User: The target is puromycin-sensitive aminopeptidase from Anisakis simplex, possibly one domain of it.

Target sequence: MKDVKTLMSSWTKQMGFPLVSVQQTVDGNKRVLKLTQKRFIADGTADENNSVWQVPITASTSADPSVIKHRMLMKEREQEFVIEGVKPDEWLKVMM

Starting antibody Fv, numbered sequentially along each chain: VH: QVQLVQSGAEVKKPGSSVKVSCRASGGTFGSNAISWVRQAPGQGLEWMGGIFRFAGAAHYAQKFQGRVTITADASTSTAYMELSSLRSEDTAVYYCARLVLMLSPKRTHPIAILEYWGQGTLVTVSS VL: AIRMTQSPSSVSASVGDRVTITCRASQSIGFILAWYQQKPGKAPKLLIYSGDVLESGVPSRFSGSGSGTDFTLTISSLQPEDFATYYCQQSMSGDTTFGPGTKVDIK

Predicted complex (target, then binder):
């Protein structure tokens, strides 16, 4: 079980919210997701604290669109996840 | 299955406000982003803004900046859209929709799409 | 903000006709374009995403093409259930912008 208190603290103690960019690479029956996050601050203030959020991420595939097959927690500014069991011709639906 | 259920139709006078709710239900909730889209009678779809549920931070289309407030209550899995200073041209069906990122194997980058839609809430503004 | 236009605004067509709908973005959006179908009284339904990828369960008579600023939705042989309004959508800049729609009516 993930530490819910740490997850919630990253969201309640930091001003703004993360903008998460996703890039994928197809590697046989694997998908490599490269995620980056940066702070979005509505007033345009620069992120001098180098804010990093714990972002819960789920995914489903075209094989079973209604089933969340993969669950991940992004904890770093840049992070890769390898998702296995995704055929090279399948789409991936990602929810954050 | 994710299901979005919106509050019922409303009739409002010019100058007042309306607050529409959108409750997400079903299964493990995998998406935390809700968008609001309206459609005036006989007109097209107009994106108003959206919210990332955990942060409570909202992003608004420039047209609606200053008149719309989008909020969320994570404990009830409900998003809200409040539109103030109503005019007759605000008569429309208001939809909430859940944003998902679709990753085609043919593309490196995702597209954000609105896959799960509420049933719509008719707001009529008349004197 | 990225402005989207569509043409034609409406088209009258018969069952079996080939129908082509275009969408233009005010600046390049790469492949970050989706197409939706909407029938009266219902919420929109996703047809095509990333320019040319069919959503699951969408008939193969629908196809998408284009990239950058110019995109096309084609219905190769119009069926009775295809009479609807079609919208393009971009999400390149973090904002979502819809085109004004193209109504496809029975002739």
């Amino acid at each position: 079980m993930k530490d819910v208190k740490t997850l919630m603290s990253s969201w309640t103690k930091q001003m703004g919210f993360p903008l998460v960019s996703v890039q994928q690479t197809v590697d046989g029956n694997k998908r490599v997701l490269k995620l980056t996050q940066k702070r979005f601050i509505a007033d345009g203030t620069a992120d001098e604290n180098n804010s990093v959020w714990q972002v819960p991420i789920t995914a489903s595939t075209s094989a079973d669109p209604s089933v969340i097959k993969h669950r991940m927690l992004m904890k770093e500014r840049e992070q890769e996840f390898v998702i296995e069991g995704v055929k090279p011709d399948e789409w991936l639906k990602v929810m954050m | 299955q994710v299901q979005l259920v919106q509050s019922g139709a409303e009739v409002k006078k010019p100058g007042s406000s309306v607050k529409v709710s959108c409750r997400a239900s079903g299964g493990t909730f995998g998406s935390n982003a809700i968008s609001w889209v309206r459609q005036a009678p006989g007109q097209g779809l107009e994106w108003m803004g959206g919210i990332f549920r955990f942060a409570g931070a909202a992003h608004y289309a420039q047209k609606f900046q200053g008149r719309v407030t989008i909020t969320a209550d994570a404990s009830t899995s409900t998003a809200y859209m409040e539109l103030s200073s109503l005019r007759s041209e605000d008569t429309a069906v208001y939809y909430c929709a859940r944003l998902v990122l679709m990753l085609s194997p043919k593309r490196t980058h995702p597209i954000a799409i609105l896959e799960y839609w509420g049933q719509g809430t008719l707001v009529t503004v008349s004197s | 903000a990225i402005r989207m236009t569509q043409s034609p605004s409406s088209v009258s067509a018969s069952v079996g006709d080939r129908v082509t709908i275009t969408c233009r973005a005010s600046q390049s959006i790469g492949f970050i374009l989706a197409w939706y179908q909407q029938k009266p009284g219902k919420a929109p339904k996703l047809l095509i995403y990333s320019g040319d990828v069919l959503e699951s369960g969408v008939p193969s008579r629908f196809s998408g093409s284009g990239s950058g600023t110019d995109f096309t939705l084609t219905i190769s042989s119009l069926q009775p259930e295809d009479f609807a309004t079609y919208y393009c959508q971009q999400s390149m800049s973090g904002d979502t912008t819809f085109g004004p729609g193209t109504k496809v009516d029975i002739k």

All structures and binding changes here are computed predictions, not laboratory measurements.

What do heavy-chain L103H and P105N do to target engagement?

Reply: Engagement is predicted to be far weaker. In the parent, heavy-chain L103 rests against target Q24, L92 and V94, and P105 against target D89, E90 and W91. The mutant cannot be placed reliably, so blaming lost nonpolar packing or loop rigidity is only inference.

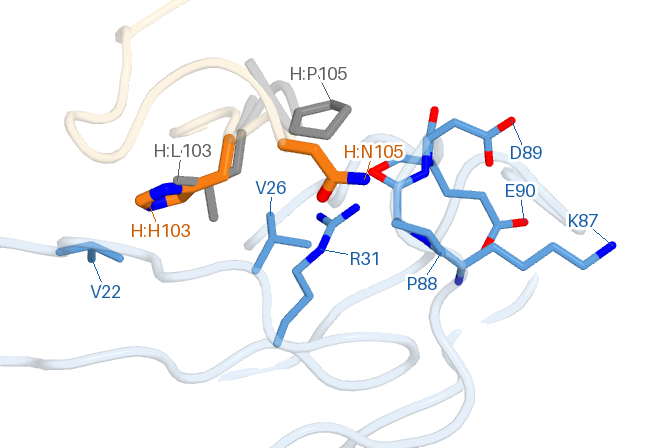
Heavy-chain L103H and P105N overlaid on the parent's pose near target V22, D89 and E90, with old side chains gray, new ones orange and target residues blue. The close-ups each come from a single predicted structure, whose polar contacts are dashed; the text follows the consensus of the predictions, so the two can differ.

User: Would heavy-chain L103T and S104P hold the target more firmly?

Reply: No, less firmly in the prediction. Threonine touches target V22 and hydrogen-bonds to the V20 backbone, while its own backbone pairs with target V94 instead of L92. Proline loses serine's backbone bond to target Q24. Heavy-chain L101 also switches partners, from target V94 to M96, suggesting that CDR-H3 slips along the target strand.

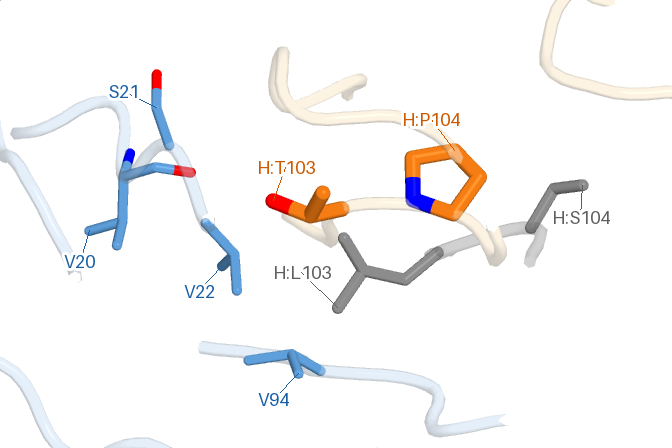
Heavy-chain L103T and S104P near target V20, V22 and V94, with the parent overlaid on the new pose.

User: Would heavy-chain G30A and T108Y disrupt binding?

Reply: No, modelled binding looks undisturbed, and the parent stays. Heavy-chain position 30 makes little contact either way. T108 lies against target Q23 and pairs backbones with Q24, whereas tyrosine meets target M8 and S9 in a shifted pose. Contacts gained elsewhere may offset those lost.

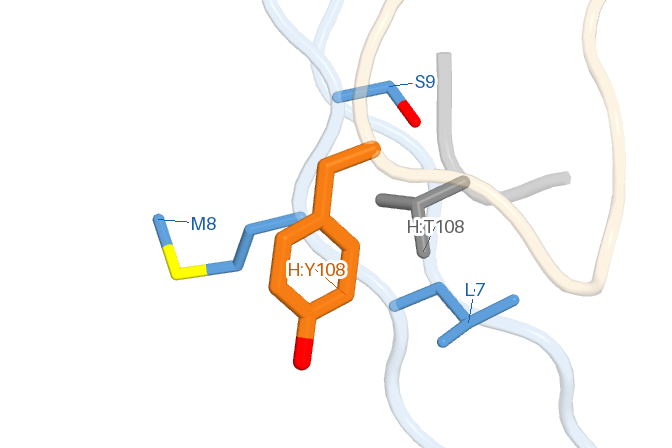
Heavy-chain T108Y near target L7, M8 and S9, with the parent overlaid on the new pose.

User: What outcome is expected from heavy-chain G30E and S31I?

Reply: Binding is expected to be comparable, so the parent stays. Glutamate forms a salt bridge with target R71, but isoleucine loses serine's contact with target M95, and heavy-chain F52 leaves target W11. These changes may cancel.

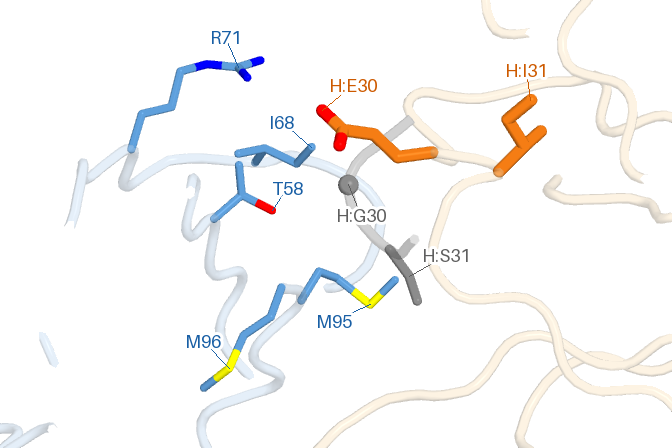
Heavy-chain G30E and S31I near target T58, I68, R71 and M95.

User: Heavy-chain S31E and E115D: tighter, looser or the same?

Reply: Tighter, by prediction, and this mutant becomes the parent. Heavy-chain position 31 trades target M95 for contact with T58 and a salt bridge to R71. The shorter D115 keeps the salt bridge to target K93, and heavy-chain F54 picks up target L7. Pairing both positive residues with acids plausibly helps, though neither mutation is tested alone.

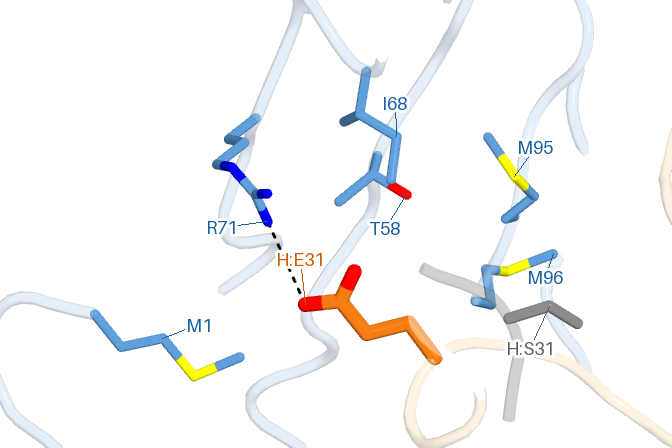
Heavy-chain S31E near target T58, R71 and M95.

User: Predict how heavy-chain F52Y and L103I affect engagement.

Reply: No real change is predicted, and neither is kept. Tyrosine retains target M96 but loses W11. Isoleucine keeps target V22, V94 and the backbone bond to L92, while giving up packing against Q24 and L92. The pose shifts and the bridge to target R71 disappears, so that bridge seems dispensable here.

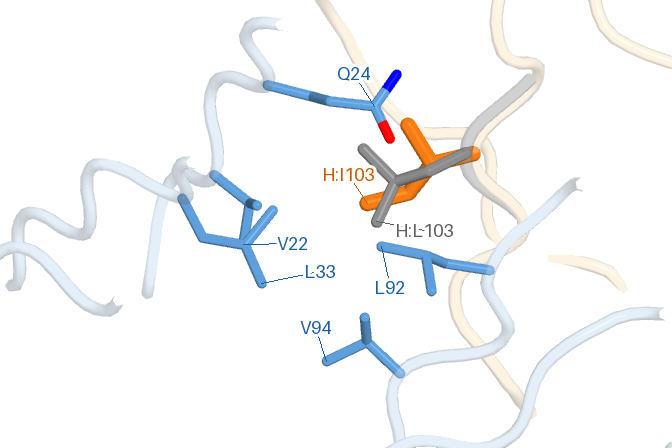
Heavy-chain L103I among target V22, Q24, L92 and V94.

User: Would heavy-chain L103I with light-chain S56T give a firmer hold?

Reply: No, the modelled hold is about as firm, and the parent stays. In a shifted pose, isoleucine touches target Q24 and still pairs backbones with L92. Light-chain position 56 only grazes target W91 with either residue. A similarly sized hydrophobic residue appears acceptable at heavy-chain 103.

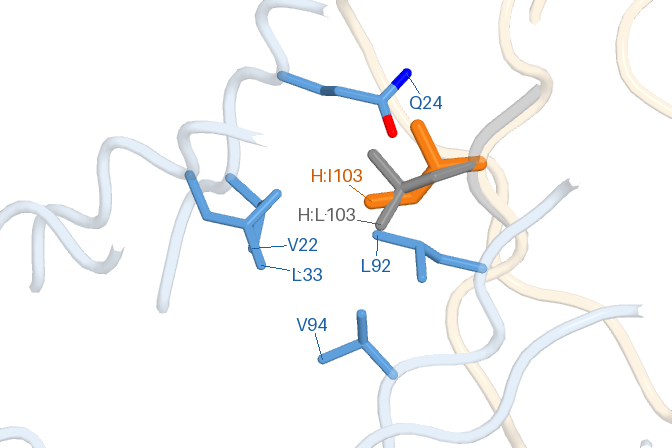
Heavy-chain L103I beside target Q24, L33 and L92.

User: Would heavy-chain H59G and L103S disrupt binding?

Reply: Yes, predicted binding is weakened. Glycine gives up histidine's packing against target F17 and F40. Serine keeps target V22 and the L92 backbone bond, and hydrogen-bonds to Q24, but no longer packs against L92 or V94. Lost side-chain bulk at either site could be responsible.

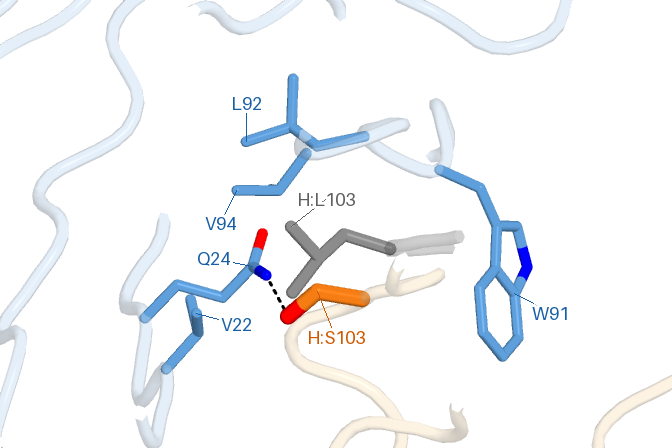
Heavy-chain L103S near target V22, Q24, L92 and V94.

User: How should heavy-chain P105K and R107S compare with the parent?

Reply: Binding is expected to be impaired. Proline fits against the target loop at D89, E90 and W91, whereas lysine reaches only P88 and forms no salt bridge with those acids. Heavy-chain S107 preserves the backbone bond to target Q24. That makes losing proline the likelier cause, although neighbouring contacts with target Q23 also go.

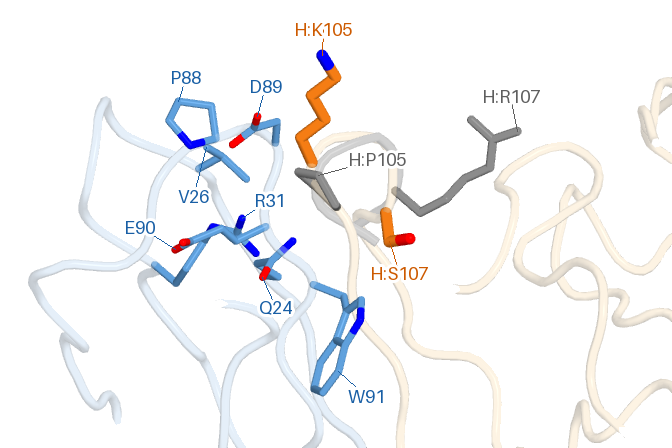
Heavy-chain P105K and R107S near target Q24 and P88 through W91.

User: What is the verdict on heavy-chain L103D with light-chain S56T?

Reply: Far looser, as computed. No reliable pose emerges to replace leucine's contacts. Light-chain S56T is tolerated alongside heavy-chain L103I, which points to the aspartate. Burying a charge among target V22, L92 and V94 is probably costly.

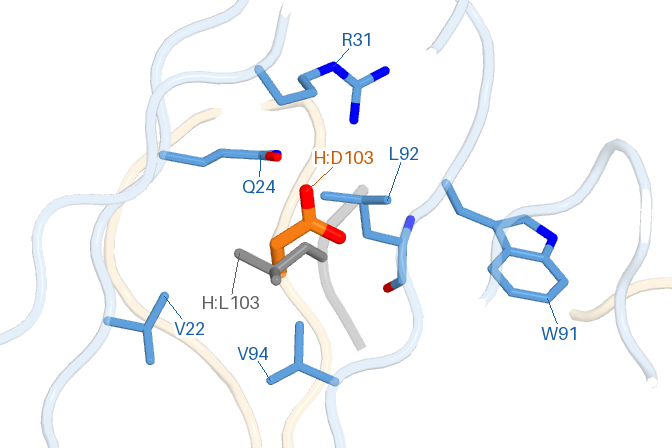
Heavy-chain L103D overlaid on the parent's pose near target V22, L92 and V94.

User: What happens to engagement with heavy-chain E31M and L103S?

Reply: It is predicted to be far weaker. Methionine touches target P56 instead of T58 and R71. Serine again bonds to target Q24 without replacing leucine's packing, and heavy-chain P105 leaves target D89 and E90. The drop exceeds that of the other L103S mutant, perhaps because the salt bridge matters more once CDR-H3 is weakened.

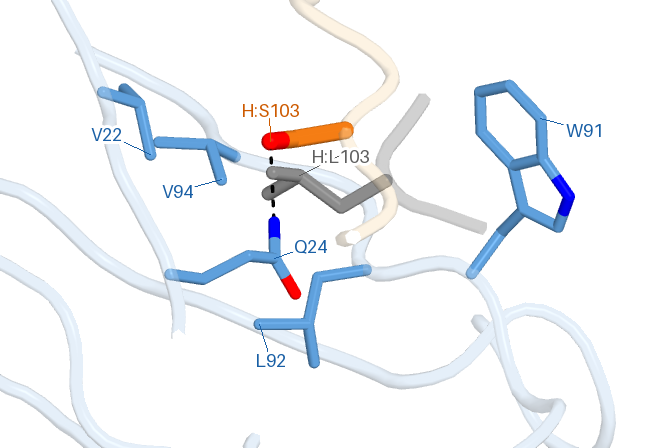
Heavy-chain L103S beside target Q24, W91, L92 and V94.

User: Would heavy-chain A55V and M102Q grip more firmly?

Reply: Yes, more firmly in the prediction, making this the new parent. Valine keeps alanine's contact with target W11 and adds P56, while glutamine keeps methionine's contact with target K93 but loses W91. A larger nonpolar group may suit the first site and a polar amide the lysine, but their contributions cannot be separated.

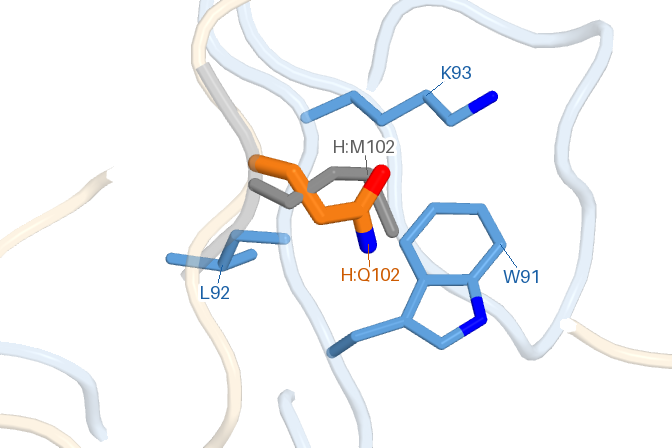
Heavy-chain M102Q beside target W91, L92 and K93.

User: Would heavy-chain F52M and H109L disrupt binding?

Reply: No, they enhance predicted binding, and both carry forward. In this parent, heavy-chain F52 touches only target M96. Methionine also reaches W11, perhaps because it is more flexible. Heavy-chain position 109 merely brushes target V22 and Q23 before and after, though a contribution from it cannot be excluded.

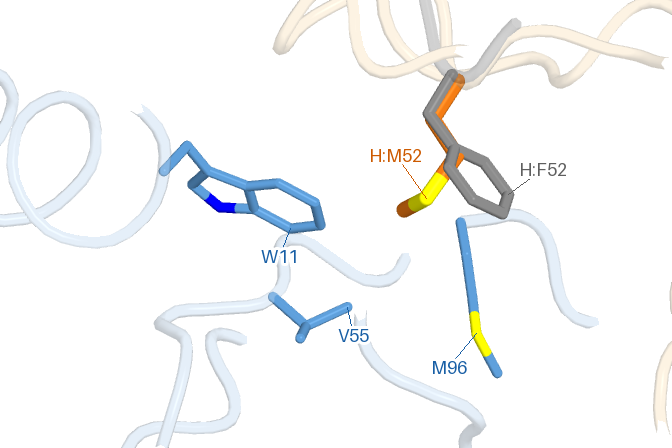
Heavy-chain F52M near target W11, V55 and M96.

User: Report the expected outcome of heavy-chain I111T with light-chain F31Y and G94S.

Reply: Binding is expected to improve, and all three join the parent. Light-chain S94 meets target L19, where glycine has no lasting contact. The other two positions make no stable contact before or after. Elsewhere, heavy-chain A57 and H59 gain target F17 and F40 respectively, while some other contacts go. The contacts single out no one cause.

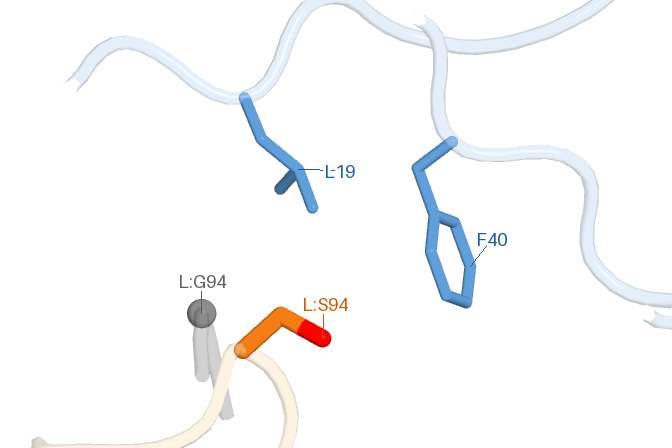
Light-chain G94S near target L19 and F40.

User: Heavy-chain L101H and P105L with light-chain Y49N: tighter, looser or the same?

Reply: Far looser, by prediction, so the parent stays. Histidine keeps the backbone bond to target V94 but trades packing against V22 and V94 for M96. Heavy-chain L105 meets target V26 and P88 instead of D89, E90 and W91, and light-chain N49 loses a faint touch on target W91. Disturbing two CDR-H3 anchors together is a plausible explanation.

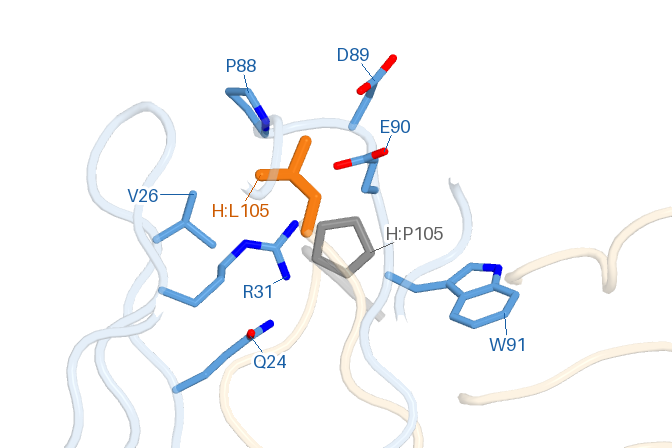
Heavy-chain P105L near target V26 and P88 through W91.

User: Which design is best overall?

Reply: The current parent, predicted to bind far better than the start. It carries heavy-chain S31E, F52M, A55V, M102Q, H109L, I111T and E115D, plus light-chain F31Y and G94S.

Its sequence: VH: QVQLVQSGAEVKKPGSSVKVSCRASGGTFGENAISWVRQAPGQGLEWMGGIMRFVGAAHYAQKFQGRVTITADASTSTAYMELSSLRSEDTAVYYCARLVLQLSPKRTLPTAILDYWGQGTLVTVSS VL: AIRMTQSPSSVSASVGDRVTITCRASQSIGYILAWYQQKPGKAPKLLIYSGDVLESGVPSRFSGSGSGTDFTLTISSLQPEDFATYYCQQSMSSDTTFGPGTKVDIK

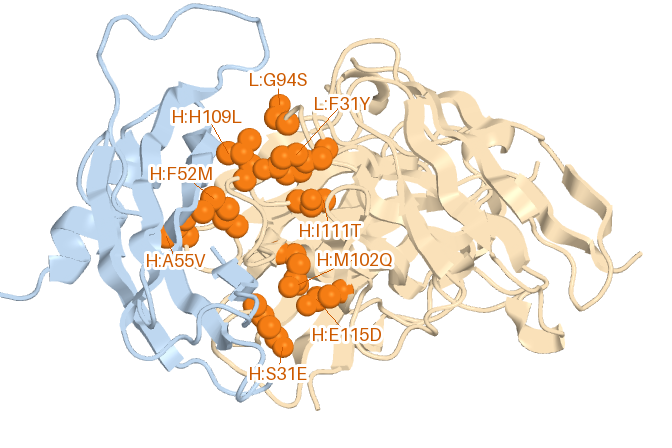
The whole final complex, with the target pale blue, the binder pale orange and side chains that differ from the start as orange spheres.

User: What does this target want from a binder?

Reply: The predictions favor a CDR-H3 that pairs backbones with the target's strands: heavy-chain L101 with target V94, L103 with target L92, and T108 with target Q24, although T108 is replaceable in a shifted pose. Heavy-chain 103 does best as leucine or isoleucine. Leucine at 101 and proline at 105, against target D89 through W91, also look worth keeping, though they are only changed alongside other mutations.

Around that core, the predictions favor an acid at heavy-chain 115 for target K93, and nonpolar or aromatic CDR-H2 side chains against target F17, F40, P56 and M96. Light-chain S94 adds a small contact with target L19. Heavy-chain E31 arrives in an improved mutant, but its bridge to target R71 is not among the final contacts.

They argue against polar or charged residues at heavy-chain 103 and against replacing P105, since every mutant that does either is predicted to bind more weakly.